The target was a response regulator receiver domain-containing protein from Rhizobiaceae.

Target sequence: MLVLIVDPEYLVALDGEQVLSDALECDVQIAMPRDYHAALETHRFDVVLIDVRVVQDDVADAAQRIAAAGANVVLSSLSHVNANGFAAWPGAPVVLKPFDDKTLIEAVKNAATNDRDVSSPPA

Starting nanobody binder, numbered sequentially along the chain: QVQLQESGGGLVQAGGSLKLSCTASGLTYPIYRAGWFRQIARKKREFVASIKVSDGSTNYLDSVKGRFIISRDDAKNTLYLQMNSLKPEDTAVYYCAALVFYYEYGEYKESEYWGQGTQVTVSS

In silico complex, binder last:
């Protein structure tokens, strides 16, 4: 399983990488917001964990790019208003920051298993 | 205002050692994770090492494992990078960074602070 983490803050992405790499047999790559389009073109990711602030200005474009790359999305957010979903991207699972280990691990596992159905990720 | 200040850079022969220091001032909340990054001329900044404050766990860039050691001094609020067996490819500007999560006005917030960098030059 190959996971892409996209976050405006380097150390947040590293925190996510450590949680996932310690708990799962997965490889993690990190891209900064300005580089994640290029990252999607160079590798086949199973899951993209991406902060809502990276996608909020054009959710339709981000959704299209991630889907075209064959990956499922998990959104991350600091804002508790997104705890039950990000309104601009209905159906995308959301994990809150700072990451709770169990919550992050389960969200990524669920996203990875659902990419074979081509259906919306679970809530 | 939060400021991170690196020191300890310089010129060293290949095979030599340097110890970098990073001191933080103006922090009102505890550091969650801190790390070292480097930028080789005309290349993107790359991760070198990090430490999670709560449990002391560390991560390293593969090419520096066994040569570099990240640590911190709780009493001095200082982050260190001990660099041993230096190679010419370790030549870069080294930056420290710190991540803070905090609760303010009913919401969780994050801030990532960066130092201005210190030059390390390893001659062959």
């Amino acid at each position: 399983m190959l996971v892409l983490i996209v976050d405006p803050e380097y150390l947040v992405a590293l925190d996510g990488e450590q949680v996932l790499s310690d708990a799962l047999e997965c490889d993690v790559q990190i891209a900064m917001p300005r580089d994640y389009h290029a990252a999607l073109e160079t590798h086949r990711f199973d899951v993209v964990l991406i902060d809502v602030r990276v996608v909020q200005d054009d959710v339709a474009d981000a959704a299209q790019r991630i889907a075209a790359a064959g990956a499922n999305v998990v959104l991350s957010s600091l804002s508790h208003v997104n705890a039950n979903g990000f309104a601009a991207w209905p159906g995308a699972p959301v994990v809150l920051k700072p990451f709770d280990d169990k919550t992050l691990i389960e969200a990524v596992k669920n996203a990875a298993t659902n990419d074979r159905d081509v259906s919306s990720p679970p809530a | 205002q939060v400021q991170l200040q690196e020191s300890g850079g310089g010129l060293v022969q290949a095979g030599g050692s340097l110890k970098l220091s990073c001191t933080a001032s103006g922090l009102t909340y505890p550091i969650y994770r801190a790390g070292w990054f480097r930028q080789i001329a005309r290349k993107k900044r790359e991760f070198v090492a990090s430490i999670k404050v709560s449990d002391g766990s560390t991560n390293y860039l593969d090419s520096v494992k066994g040569r570099f050691i990240i640590s911190r001094d709780d009493a001095k609020n200082t982050l260190y990078l001990q660099m041993n067996s230096l190679k010419p490819e370790d030549t870069a500007v080294y930056y420290c960074a710190a991540l803070v999560f905090y609760y303010e006005y009913g919401e969780y917030k994050e801030s990532e602070y960066w130092g201005q960098g210190t030059q390390v030059t390893v001659s062959s």

All structures and effects on binding described here were computed from a model's assessment of the interface, and none was measured.

The first mutant made the CDR3 replacement Ala97→Gly in the starting design, which served as the initial reference. Ala97 only grazed the target's Leu11. Predicted binding was essentially unchanged, and the reference was kept. Glycine stayed at the edge of Leu11, so the alanine methyl group probably contributed little.

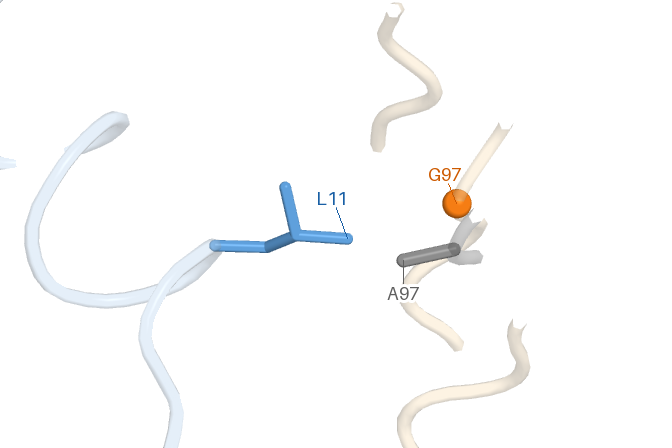
Ala97→Gly beside target Leu11, with the old side chain in gray, the new one in orange and the target in blue. Dashes in these pictures mark polar contacts in a single prediction; the text follows the consensus of the predictions, so the two can differ.

Leu99→Phe/Gly106→Asn changed two CDR3 residues: Leu99 lay against the target's helical Leu11 and Val12, while Gly106 had no lasting contact. The mutant was predicted to bind far more weakly. It could not be placed reliably on the target, and this pair alone did not show which replacement was responsible.

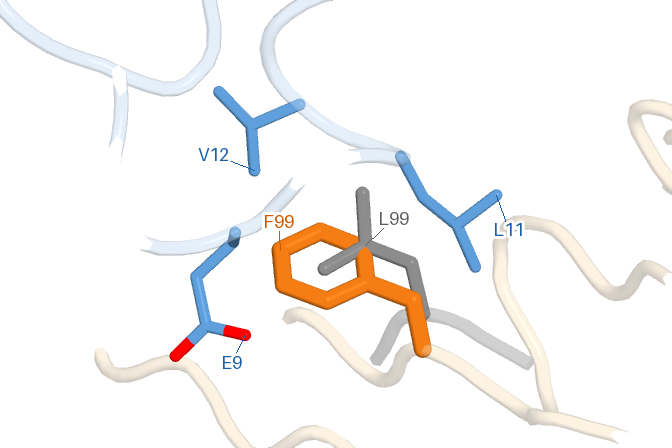
The Leu99→Phe half of the pair, with target Glu9, Leu11 and Val12.

Leu99→Phe was then made alone, altering the same contact with target Leu11 and Val12. It came out far behind the reference in the prediction, again without a dependable binding mode. This replacement was therefore enough to cause the loss, perhaps because a rigid ring did not fit where the branched leucine had.

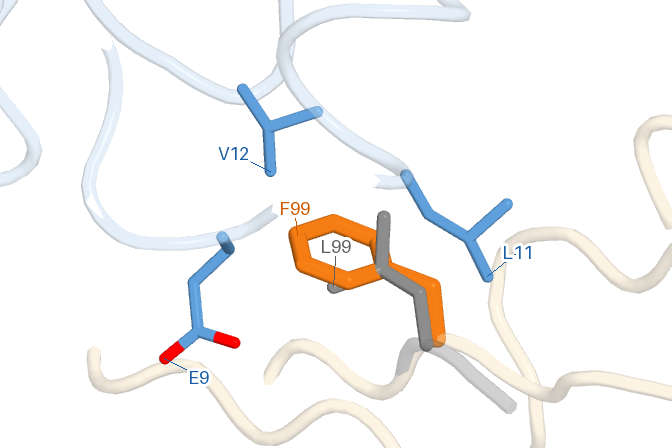
Leu99→Phe alone, with target Glu9, Leu11 and Val12.

Ala97→Arg put a long, positively charged side chain where alanine had just reached target Leu11. The predicted effect was negative. Arg97 formed a salt bridge with target Glu9, but the binder's Glu112 lost its hydrogen bonds to the backbone of target Tyr10 and Leu11. The new ion pair apparently did not repay the cost of fitting a charged group beside a hydrophobic patch.

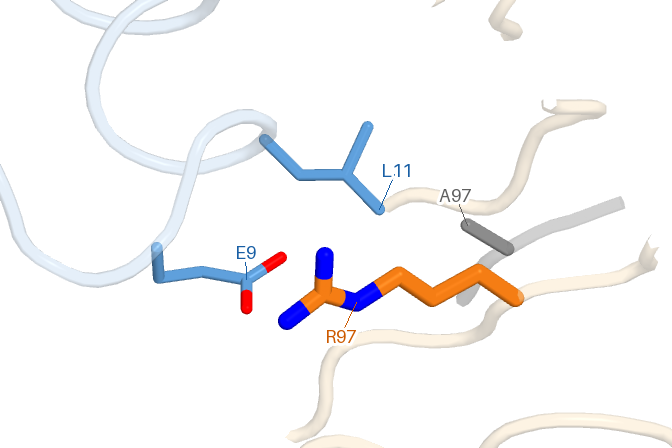
Ala97→Arg with target Glu9 and Leu11.

Glu107→Gln removed the charge from a CDR3 residue that had no consistent partner on the target. The mutant came out level with the reference in the prediction and was not kept. Gln107 found no partner either, which suggested that this charge mattered little to the interface.

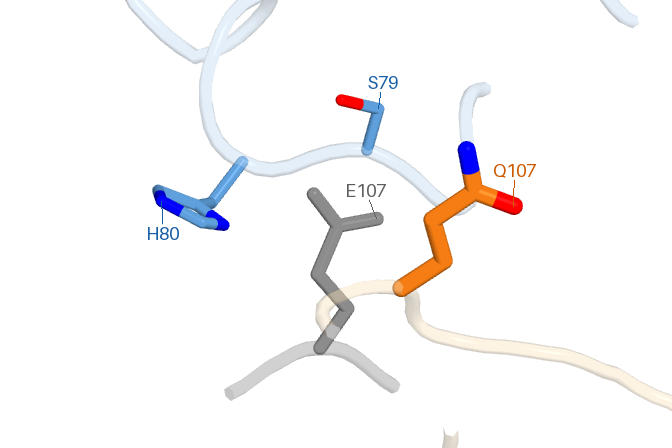
Glu107→Gln with target Ser79 and His80.

In Ala34→Tyr/Glu112→Phe, the CDR1 alanine had only brushed target Leu11. Glu112, in CDR3, had rested against target Glu9, Tyr10 and Leu11, hydrogen-bonding to the backbone of the last two while sitting close to the like charge of Glu9. The pair was predicted to weaken binding greatly. No trustworthy arrangement of the complex emerged; either new ring, or both, may have crowded the surface around Leu11.

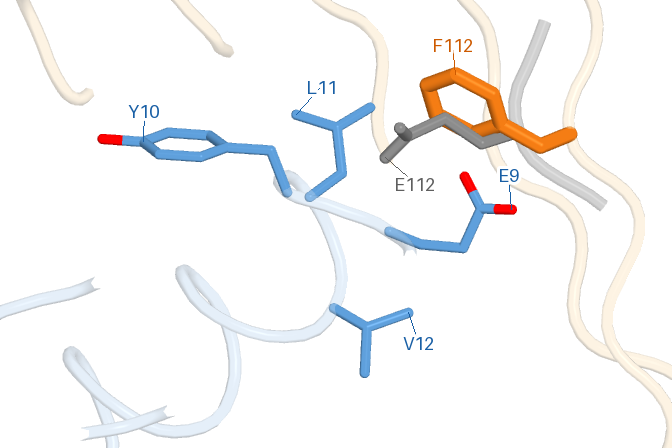
Glu112→Phe with target Glu9, Tyr10, Leu11 and Val12.

Tyr108→Leu replaced a CDR3 ring that leaned on the target's Pro98. This mutant was predicted to bind more tightly and became the reference. Leu108 lay against a different target loop residue, Leu78, and the smaller aliphatic side chain probably made a better hydrophobic match there than tyrosine had with the proline.

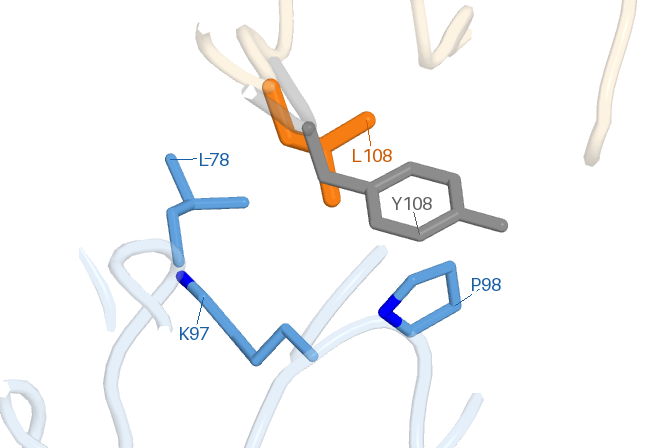
Tyr108→Leu with target Leu78, Lys97 and Pro98.

Ala97→Gln introduced a neutral, polar side chain at the alanine's marginal contact with target Leu11. By the score, it was inferior to the reference. Gln97 made fuller contact with Leu11, but the binder's Leu99 shifted from target Val12 to Glu9, and its Glu112 lost the hydrogen bond to the backbone of target Tyr10. As with arginine, a long polar side chain here seemed to unsettle its neighbors.

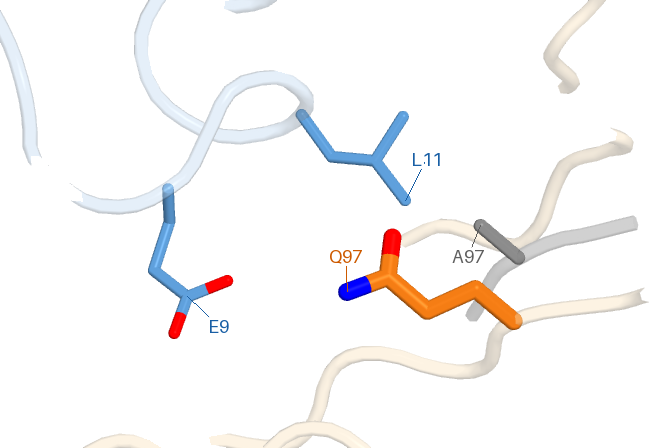
Ala97→Gln with target Glu9 and Leu11.

Phe101→Tyr added a hydroxyl to a CDR3 ring that sat against target Leu78 and Pro98. The predicted effect was neutral, so phenylalanine stayed. Tyr101 kept both contacts and also reached target Lys97, while a few contacts elsewhere shifted. The ring common to both residues likely did the useful work.

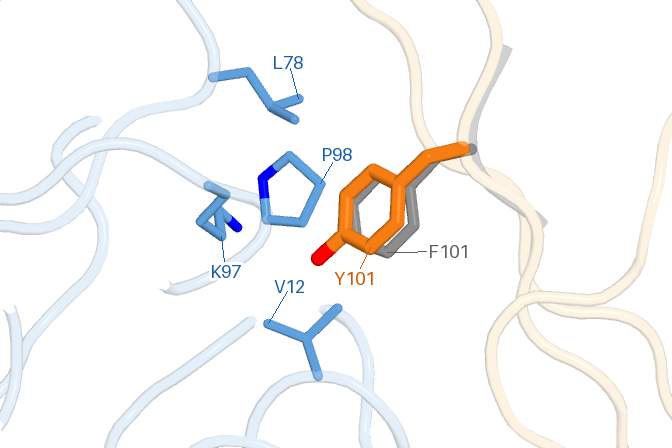
Phe101→Tyr with target Val12, Leu78, Lys97 and Pro98.

Glu110→Phe replaced a CDR3 glutamate that formed salt bridges with target Arg53 and Lys97. It also touched the target's Glu9 and Leu78, and its charge lay near those of Asp7, Glu9 and Asp51. The prediction put this mutant far behind. Phe110 contacted target Glu9, Val12 and Leu78, but the salt bridges were gone and the binder's Phe101 came away from target Leu78 and Pro98. The carboxylate appeared to be valuable despite its acidic neighbors.

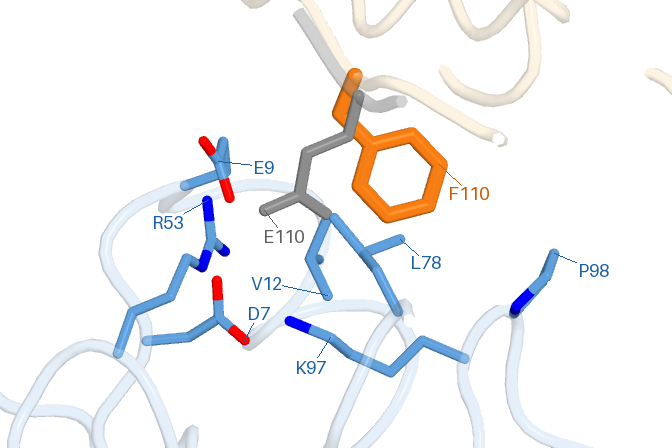
Glu110→Phe with target Asp7, Glu9, Val12, Arg53, Leu78, Lys97 and Pro98.

Asp55→Ser/Glu112→Val removed two negative charges. Asp55, in CDR2, made no stable contact, whereas Glu112 lay beside target Glu9 and bonded to the backbone of target Tyr10 and Leu11. Together the replacements were predicted to strengthen binding, and both entered the reference. Ser55 remained out of contact, and Val112 rested on Glu9 without the backbone hydrogen bonds. Less repulsion from an acidic target was a plausible reason, although neither replacement was tested alone.

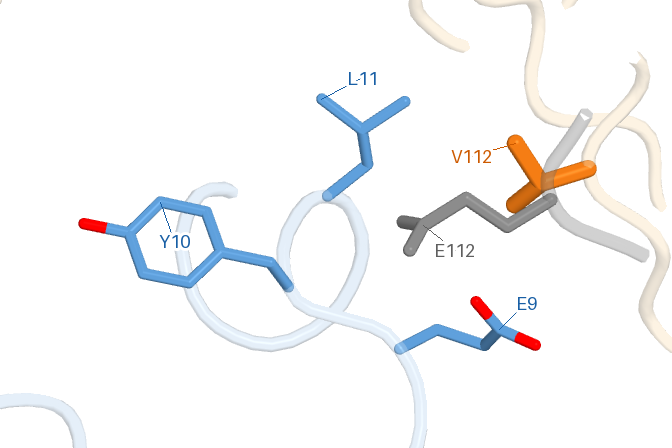
Glu112→Val with target Glu9, Tyr10 and Leu11.

Tyr32→Ile/Leu108→Gln altered a CDR1 tyrosine, which hydrogen-bonded to target Asp15 and touched both it and Pro98, along with the leucine lying on target Leu78. Predicted binding was much weaker than for the reference. Ile32 retained only the Pro98 contact, and Gln108 hardly reached Leu78. The lost hydrogen bond and the poorer hydrophobic contact could each have contributed.

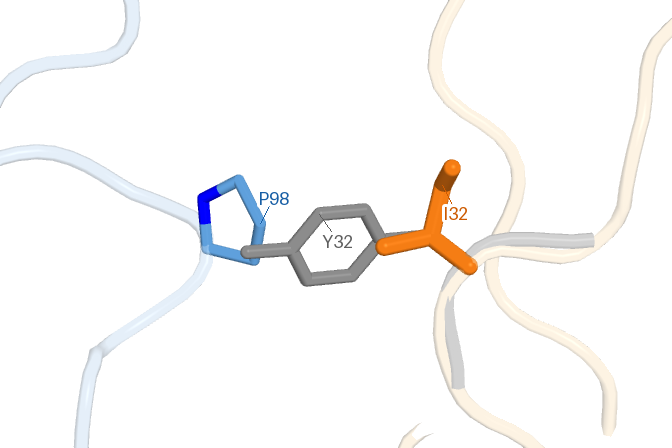
Tyr32→Ile with target Pro98, the old binder laid onto the new pose.

Leu99→Glu/Glu110→Asp changed two CDR3 residues, of which Leu99 had touched target Leu11 and Val12, and Glu110 had bridged to target Arg53 and Lys97. The predicted effect was strongly negative, and the model settled on no reliable complex. A charge against hydrophobic residues, a shorter reach to the basic pair, or both may have been responsible.

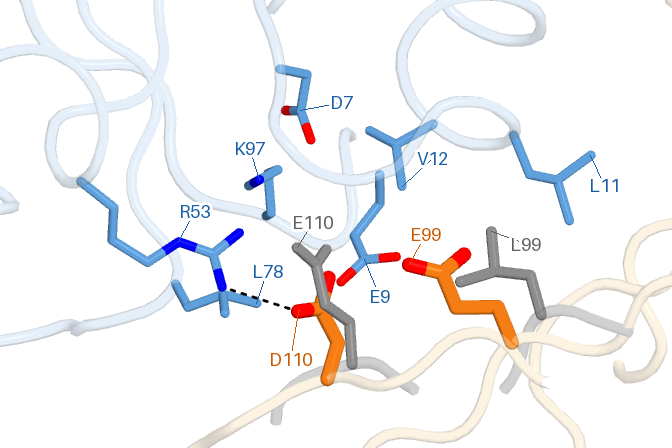
Leu99→Glu/Glu110→Asp with target Asp7, Glu9, Leu11, Val12, Arg53, Leu78 and Lys97.

In Ser57→Arg/Ala97→Trp, both original residues had made only glancing contacts, the CDR2 serine with target Gln18 and the alanine with target Leu11. The mutant came out ahead in the prediction and became the reference. Trp97 covered target Leu11 and Leu14, while Arg57 only skimmed target Asp22. The binder also gained hydrogen bonds from Tyr32 to the backbone of target Phe99 and from Ser50 to target Gln18, though its Lys52 lost a salt bridge with target Asp15. A large, mostly nonpolar ring probably suited the leucines better than arginine or glutamine had. However, tryptophan was never tested alone, and those earlier mutants still had glutamate at binder position 112.

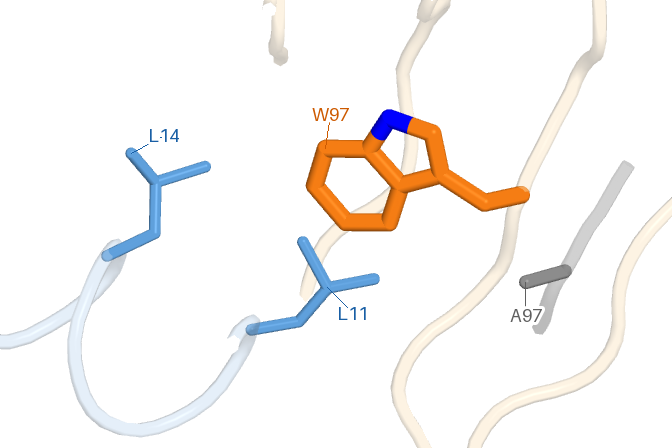
Ala97→Trp with target Leu11 and Leu14.

Phe101→Val/Lys109→Met changed the ring lying on target Leu78 and Pro98 and a CDR3 lysine at the fringe of Leu78. This mutant was far inferior by the score. Its position on the target was too uncertain for contacts to explain the result; loss of the ring was a likely cause, but a role for methionine could not be excluded.

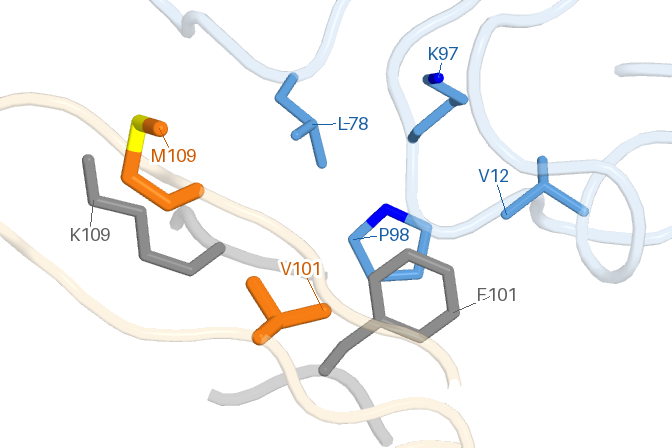
Phe101→Val/Lys109→Met with target Val12, Leu78, Lys97 and Pro98.

The best design overall carried Asp55→Ser/Ser57→Arg/Ala97→Trp/Tyr108→Leu/Glu112→Val. It was predicted to bind far more tightly than the starting nanobody, with a confidently modelled interface.

Final sequence: QVQLQESGGGLVQAGGSLKLSCTASGLTYPIYRAGWFRQIARKKREFVASIKVSSGRTNYLDSVKGRFIISRDDAKNTLYLQMNSLKPEDTAVYYCWALVFYYEYGELKESVYWGQGTQVTVSS

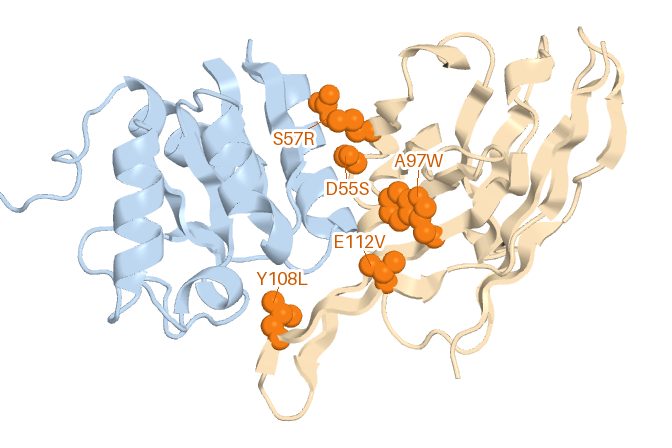
The final complex, with the target in pale blue, the binder in pale orange and the side chains that differ from the start as orange spheres.

The predictions favored a binder that covered two hydrophobic patches on the target. The helical Tyr10, Leu11, Val12 and Leu14 were met by the binder's Phe37, Phe47, Trp97, Leu99, Val112 and Trp114. The target's loop residues Leu78 and Pro98 were best served by an aromatic ring at binder position 101 and leucine at 108. Polar contacts completed the interface: binder Glu110 paired with target Arg53 and Lys97, binder Tyr32 and Arg33 held target Asp15, and binder Arg33 and Ser50 hydrogen-bonded to target Gln18.

The predictions disfavored phenylalanine at binder position 99, long polar side chains at 97, and exchanging the glutamate at 110 for a ring. Paired replacements suggested, less directly, keeping Tyr32, avoiding rings at both 34 and 112, and preferring small uncharged residues to acids at 55 and 112. Negative charge appeared to suit this target best where it had basic partners, as at binder position 110.